# Tuning a minibinder against a winged helix-turn-helix regulator

The starting design is an 85-residue minibinder with a helix and four strands. Its fourth strand pairs with an exposed strand of the target, a winged helix-turn-helix transcriptional regulator from Corynebacterium, while its helix and first strand lie against the target's N-terminal region. All structures and binding outcomes here come from computation, not experiment.

Target sequence: MPHSTPTTAELAARLTALEERVSELEHGATTEKTIDAAAAGTVHFSGEVALPMGEVKYQWVRPVDLLIETAWEDSFSRISALAHPLRAQILRHLLRQAASVAELVSAEVVSSAGTAYHHISALETAGWVVKQRGVYSIPPARIVPLLCLIACGENH

Starting design: MEIDEIKFDDDFPDEPLLAFAQEVKSLLAQLLKLKDYDAKATARAERGDGNTYIATMNIHFTRKSDGKKYSMTQRLEITRPDPED

Modelled complex:
Amino acid sequence: MPHSTPTTAELAARLTALEERVSELEHGATTEKTIDAAAAGTVHFSGEVALPMGEVKYQWVRPVDLLIETAWEDSFSRISALAHPLRAQILRHLLRQAASVAELVSAEVVSSAGTAYHHISALETAGWVVKQRGVYSIPPARIVPLLCLIACGENH
Amino acid sequence: MEIDEIKFDDDFPDEPLLAFAQEVKSLLAQLLKLKDYDAKATARAERGDGNTYIATMNIHFTRKSDGKKYSMTQRLEITRPDPED
């Protein structure tokens, strides 16, 4: 149980404090020409997904220039966590129902509790699963992005 | 960078709210590394009708070098059969 779960007011204050720090850094930066932004336009994806646990609708829009100019290391770290057959099987199961480690073993998604903990820990660190009261699920905000990544792996 | 508005409803479910706030924070931190842009951000996490919860982020950018304006958005809508305690 998160005793330290922030209140809505605390979360808002933390974001305001981040804004102040960002403003301070912007004032300290020199004005330099950057390399020309490469592209204009936007990338969009969205989805409407009905699962037994509820319905999720998701929309994501980013300018191409920003996608190109931000660092990709964190994105690739999260994506690379998906690149394992057992992790794919775990995620496929969790799209249909939340599960404990014992339930994943009993359903033969994974062969042992030790193997399950190894893979689900990597997924949790990368943000693809969350744990509540011993039960793992895919965060609602991750469902559509996960399915879009699977679709992006199709032969195009 | 400015935060124009933050509105988090008290009855928004805790785990999705925490995840949303962390994502906003992470994205704003990434934007800090982009020195050629001024940005304004709005983040809302609100209860909709029934058991619907909506988290929306909008960020508007102005590129300093030519004044071009861009926007990015992210919207998550969750509809659940039961509210959480």

Each candidate edits the baseline, the best binder so far.

## 1. Lys68Arg

Problem: The binder's Lys68, in the fourth strand, has no steady target contact. What does arginine do here?

Solution: Predicted binding is essentially unchanged, so the baseline stands. Arg68 packs against target Ala39, but the charge is the same and this peripheral contact seems to add little.

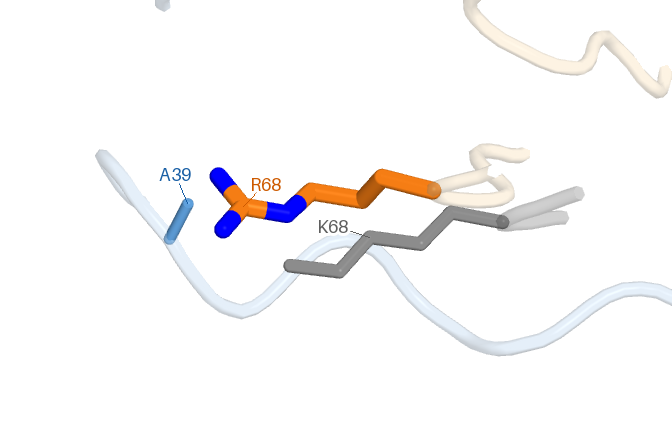
Lys68Arg beside target Ala39, with the old side chain gray, the new one orange and target residues blue. The close-ups each come from a single predicted structure, whose polar contacts are dashed; only those that persist from model to model count as bonds in the text.

## 2. Phe8Met/Leu18Tyr/Leu31Met/Lys35Phe

Problem: In the binder, first-strand Phe8 packs against target Thr8, Leu11 and Leu15. Helix residues Leu18 and Leu31 meet target Pro6 and Leu66 respectively, and loop residue Lys35 grazes target Ala29. How do the replacements fare?

Solution: Predicted binding is reduced, and the edits are dropped. The binder shifts, and of the edited residues only Met31 holds a steady contact, with target Leu66. Lost nonpolar packing may be responsible, though no edit is isolated.

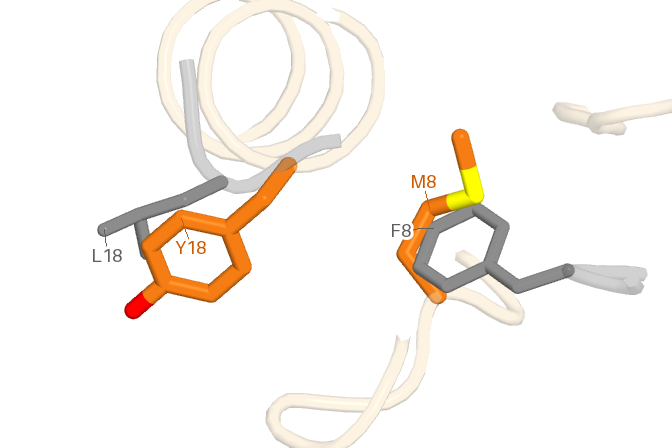
Phe8Met and Leu18Tyr, with no target residue near enough to draw.

## 3. Phe61Val

Problem: The binder's Phe61, in the third strand, packs against target Leu66. What follows from shrinking it to valine?

Solution: Predicted binding is improved, making this the baseline. Binder Val61 still meets target Leu66, and in a shifted pose binder Tyr70 joins it. Valine suits strands, and its compact, nonpolar side chain may let neighbors settle around the leucine.

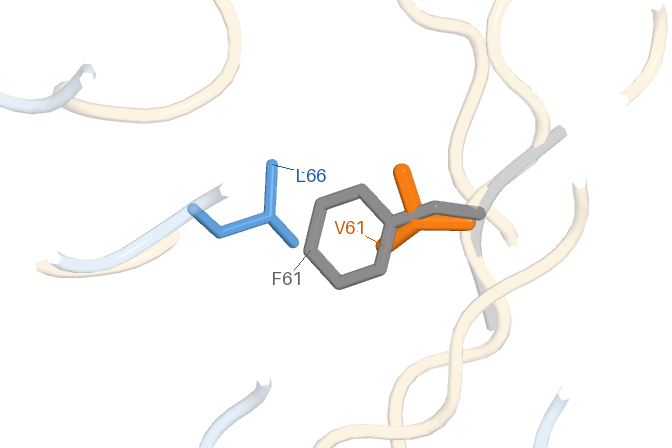
Phe61Val beside target Leu66.

## 4. Glu15Asp/Arg63Leu/Met72Trp/Arg75Tyr

Problem: The binder's helix residue Glu15 rests on target Val130, and third-strand Arg63 brushes target Asp65 and Glu69. In the fourth strand, Met72 packs against target Arg62, Pro63 and Leu66, while Arg75 pairs with target Gln59 through the backbone. What happens when all four change?

Solution: The baseline stays, because predicted binding is reduced. Asp15 and Leu63 lack steady contacts, while Tyr75 stays paired. Trp72 hydrogen-bonds to the backbone of target Val61, but the pose shifts and binder Thr73 loses its backbone bonds to target Val61 and Arg62. The bulky ring may disrupt strand pairing, although the other edits could contribute.

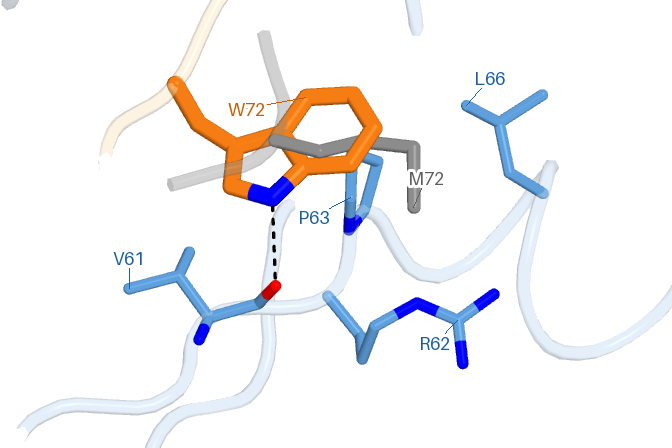
Met72Trp among target Val61, Arg62, Pro63 and Leu66.

## 5. Thr73Ser

Problem: The binder's fourth-strand Thr73 makes backbone hydrogen bonds to target Val61 and Arg62. Does its methyl group matter?

Solution: With predicted binding about the same, the edit is set aside. Ser73 keeps the bonds despite a shifted pose, as expected for backbone contacts.

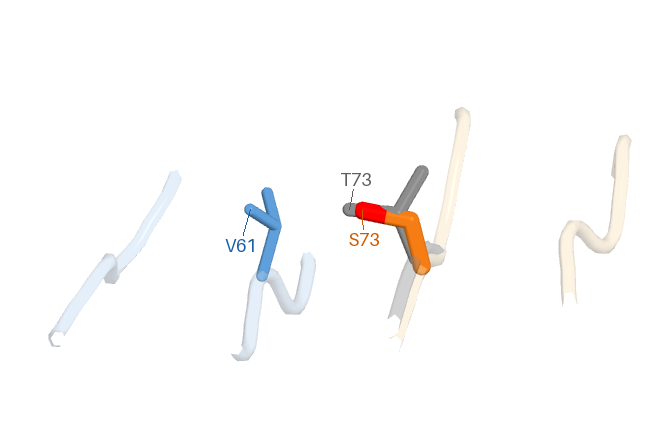
Thr73Ser opposite target Val61.

## 6. Asp85Asn

Problem: Asp85, the binder's last residue, has no steady target contact. What does removing its charge do?

Solution: Predicted binding is effectively unchanged, as is the baseline. The pose shifts, but Asn85 finds no steady partner either, suggesting that this charge matters little.

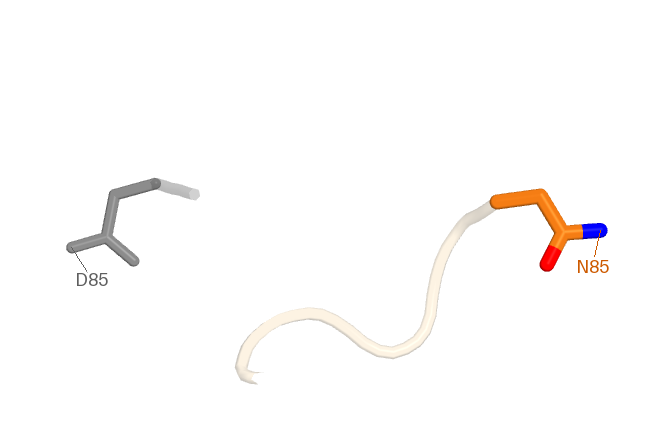
Asp85Asn, with no target residue close enough to show.

## 7. Gln74Trp

Problem: The binder's fourth-strand Gln74 hydrogen-bonds to target Tyr58 and Arg62 and packs against target Tyr58 and Trp60. How does tryptophan compare?

Solution: It reduces predicted binding and is not kept. Trp74 retains target Tyr58 but loses Trp60 and Arg62, and binder Leu76 comes away from Tyr58. A slender amide probably fits better, offering arginine a hydrogen-bond acceptor that tryptophan's side chain lacks.

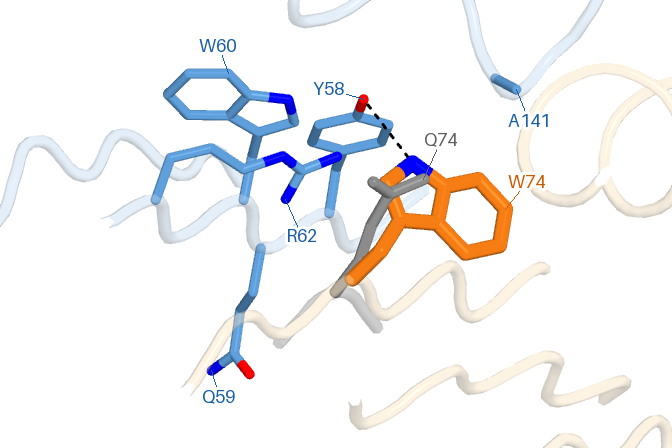
Gln74Trp with target Tyr58, Gln59, Trp60, Arg62 and Ala141.

## 8. Glu23Gln/Leu27Val/Thr73Ser/Arg80Leu

Problem: The binder's helix residues Glu23 and Leu27 lightly touch target Tyr58 and Arg62 respectively. Thr73 pairs with the target strand, and loop residue Arg80 has no steady partner. What does this combination do?

Solution: Predicted binding is improved, and all four edits enter the baseline. Gln23 and Val27 remain marginal contacts, Ser73 keeps its backbone bonds, and Leu80 grazes target Met53. Binder Gln74 lets go of target Tyr58. These contacts do not explain the gain. Thr73Ser was neutral alone, and the others are not tested separately.

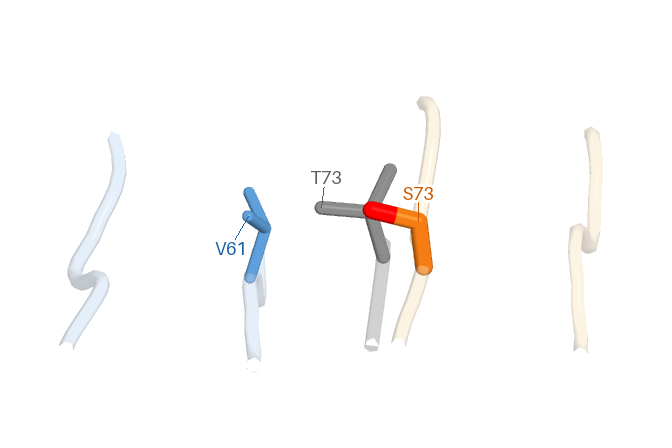
Thr73Ser across from target Val61.

## 9. Val27Leu/Leu31Phe/Lys68Leu/Leu80Thr

Problem: The binder's Val27, Leu31 and Leu80 just reach target Arg62, Leu66 and Met53 respectively, while Lys68 now forms a salt bridge with target Asp65. How does this set perform?

Solution: Predicted binding is reduced, leaving the baseline in place. Phe31 packs against target Leu66 and Leu68 against target Ala38, but the salt bridge disappears. Binder Val61 loses target Leu66, and binder Leu34 and Tyr37 stop packing against target Glu69. Crowding by Phe31 is one possible cause among several.

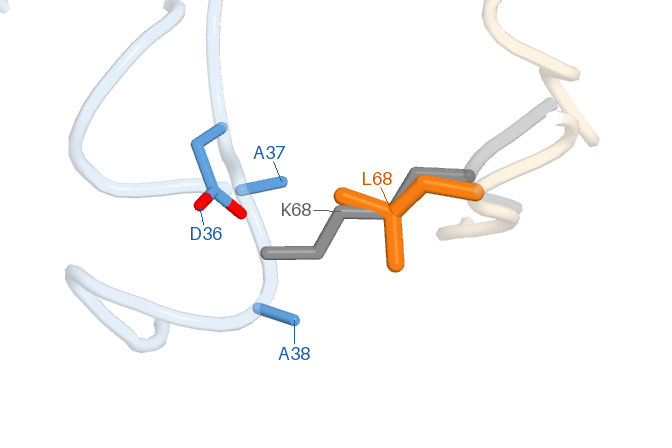
Lys68Leu near target Asp36, Ala37 and Ala38.

## 10. Ala19Gln

Problem: Ala19, in the binder's helix, has no steady target contact. What does a longer, polar side chain bring?

Solution: The edit leaves predicted binding roughly unchanged and is not adopted. Gln19 reaches target Pro139, a contact apparently too modest to matter.

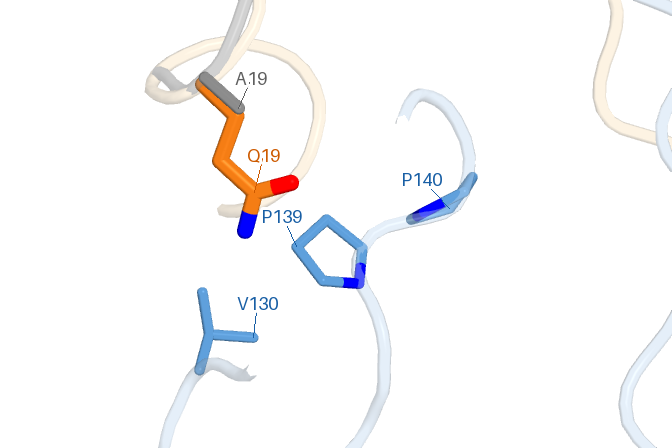
Ala19Gln near target Val130, Pro139 and Pro140.

## 11. Val61Arg

Problem: The binder's Val61 packs against target Leu66, next to the acidic Asp65. What does a positive charge do here?

Solution: Predicted binding is greatly reduced, so valine stays. Arg61 forms a salt bridge with target Asp65 but abandons Leu66. Binder Tyr37 also stops packing against target Leu66 and Glu69, and binder Leu34 leaves Glu69. The charge pair seems poor compensation for a disrupted nonpolar cluster.

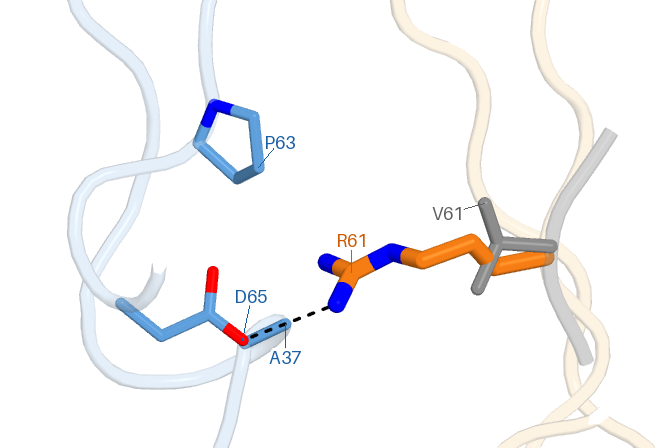
Val61Arg with target Ala37, Pro63 and Asp65.

## 12. Glu15Asn/Leu34Asn/Arg63Lys/Leu76Met

Problem: The binder's Glu15 rests on target Val130, loop residue Leu34 on target Glu69 and Thr70, and fourth-strand Leu76 on target Tyr58 and Ala141. Its Arg63 forms a salt bridge with target Asp65. What comes of replacing them?

Solution: This candidate has reduced predicted binding and is discarded. In a shifted pose, Met76 adds target Pro140, but Asn34 has no steady contact, and Asn15 and Lys63 only skim target Gln132 and Glu69 respectively. The combined losses plausibly outweigh the added packing.

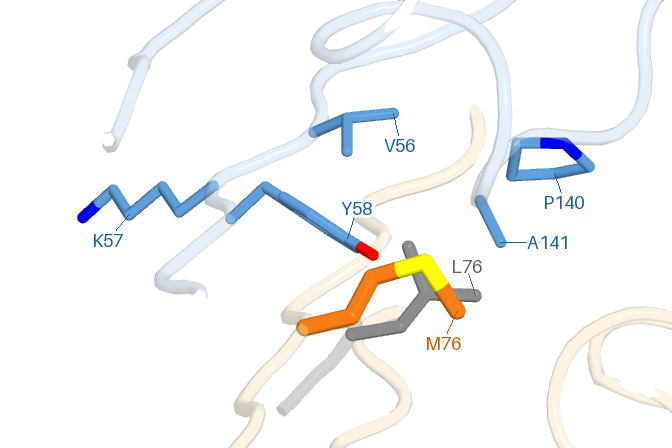
Leu76Met among target Val56, Lys57, Tyr58, Pro140 and Ala141.

## 13. Gly67Ala/Tyr70Leu/Gln74Met/Glu77Gln

Problem: Along the binder's fourth strand, Gly67 grazes target Lys33, and Tyr70 packs against target Pro63 and hydrogen-bonds to Asp65. Gln74 engages target Trp60 and Arg62, and Glu77 pairs with target Lys57. How does the edited strand fare?

Solution: Predicted binding is reduced, and the baseline holds. Gln77 stays paired and Ala67 has no steady contact, while Leu70 keeps only target Pro63 and Met74 meets only target Tyr58. Losing the hydrogen bonds to target Asp65 and Arg62 is a likely cost, though the edits cannot be separated.

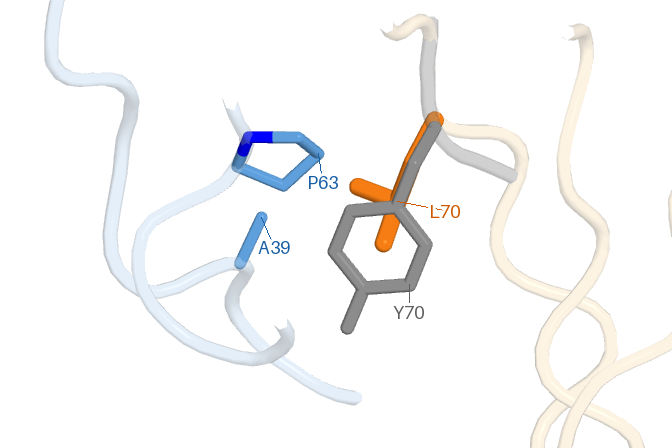
Tyr70Leu near target Ala39 and Pro63.

## 14. Ser71Leu

Problem: The binder's fourth-strand Ser71 makes only glancing contact with target Pro63. What does leucine change?

Solution: Leucine improves predicted binding and joins the baseline. Its contact with target Pro63 is just as faint, so the interface offers no clear explanation. It might steady the binder's own strand.

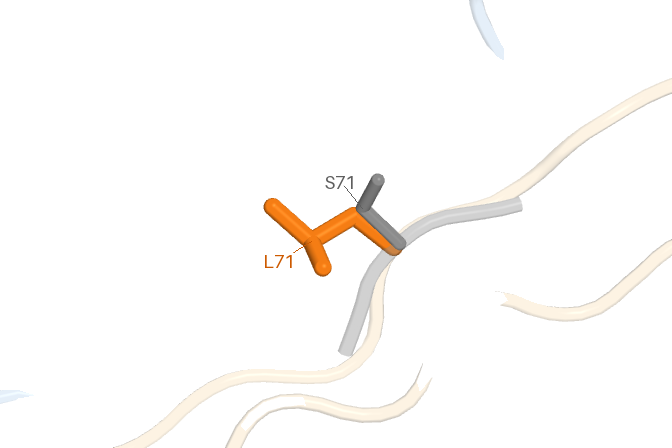
Ser71Leu, with no target residue within drawing range.

## 15. Arg63Asn/Tyr70Leu/Leu76Glu/Ile78His

Problem: The binder's Arg63 brushes target Asp65, while Tyr70 hydrogen-bonds to it and packs against target Pro63 and Leu66. Further along the fourth strand, Leu76 meets target Tyr58 and Ala141, and Ile78 meets target Pro140. What do these edits yield?

Solution: Predicted binding is sharply reduced, and none is kept. Asn63 and Leu70 lose target Asp65, Glu76 loses target Ala141, and His78 lies against target Val56 and Pro140. Placing charged and polar groups on a nonpolar patch is probably costly, as may be the lost tyrosine hydrogen bond.

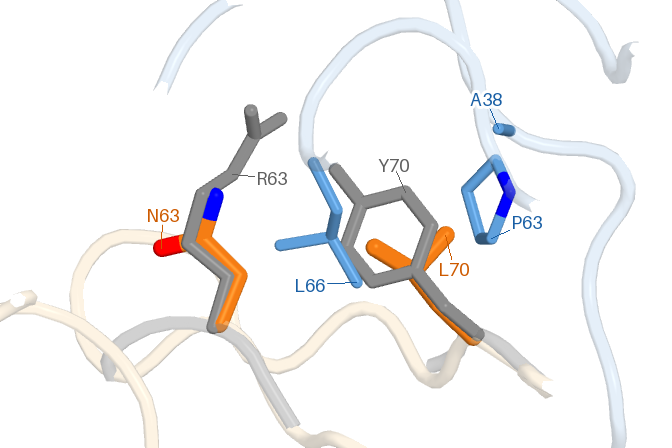
Tyr70Leu and Arg63Asn with target Ala38, Pro63 and Leu66.

## 16. Lys68Arg

Problem: In the current baseline, binder Lys68 only skims target Ala39. What does arginine do in this setting?

Solution: Predicted binding is again about unchanged, so lysine remains. Arg68 forms a salt bridge with target Asp65, perhaps too exposed to water to contribute much.

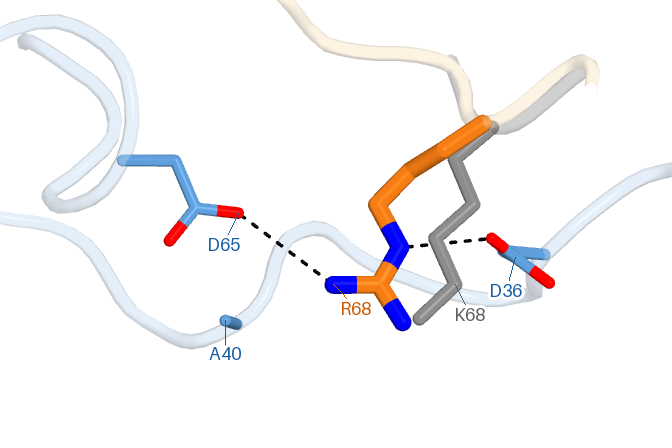
Lys68Arg near target Asp36, Ala40 and Asp65.

## 17. Tyr37Gln

Problem: The binder's second-strand Tyr37 packs against target Leu66 and Glu69 and hydrogen-bonds to Glu69. How does glutamine compare?

Solution: The result is reduced predicted binding, and tyrosine is retained. Gln37 loses those contacts and merely brushes target Ile35. Tyrosine probably suits the site because its ring covers nonpolar surface while its hydroxyl reaches the acid.

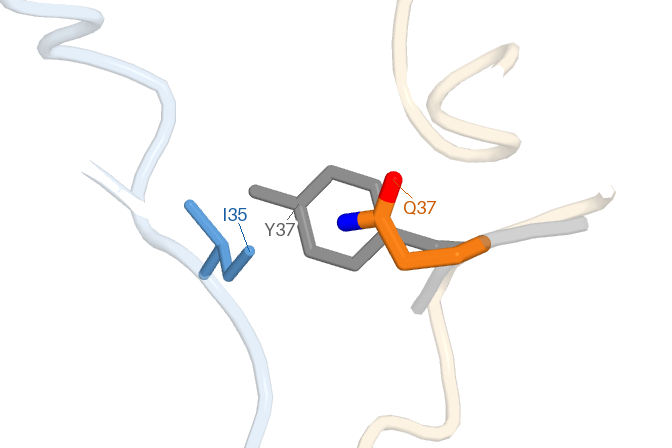
Tyr37Gln near target Ile35.

## What the target wants

The best design is candidate 14, carrying Glu23Gln/Leu27Val/Phe61Val/Ser71Leu/Thr73Ser/Arg80Leu. Its predicted binding is greatly improved over the start, and its modelled interface is confident.

Final design: MEIDEIKFDDDFPDEPLLAFAQQVKSVLAQLLKLKDYDAKATARAERGDGNTYIATMNIHVTRKSDGKKYLMSQRLEITLPDPED

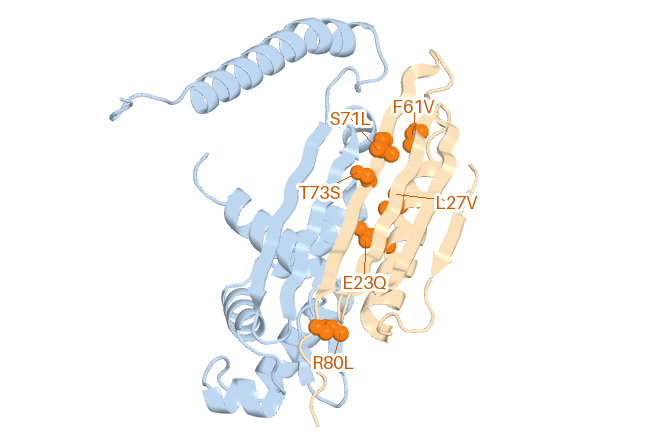
The final complex, with the target pale blue, the binder pale orange and side chains that differ from the start as orange spheres.

The predictions favor intact strand pairing, with binder residues 73, 75, 77 and 79 bonded to the backbone of target Val61, Gln59, Lys57 and Glu55 respectively. Position 73 accepts serine or threonine.

Around target Pro63 and Leu66, they favor a compact nonpolar residue at binder position 61, supported by Met72 and Leu34. Binder Tyr37 and Tyr70 combine packing with hydrogen bonds to target Glu69 and Asp65, and binder Gln74 supplies an amide for target Arg62. Binder Leu76 and Ile78 cover target Tyr58, Pro140 and Ala141, although their importance is inferred from grouped edits. Leucine is favored at binder position 71 despite little contact.

The predictions argue against arginine at binder position 61, tryptophan at 74 and glutamine at 37 and, less certainly, against bulk at 72, leucine at 70 or polar groups at 76 and 78. Extra peripheral contacts offer little, and a new salt bridge is not expected to repay lost central packing.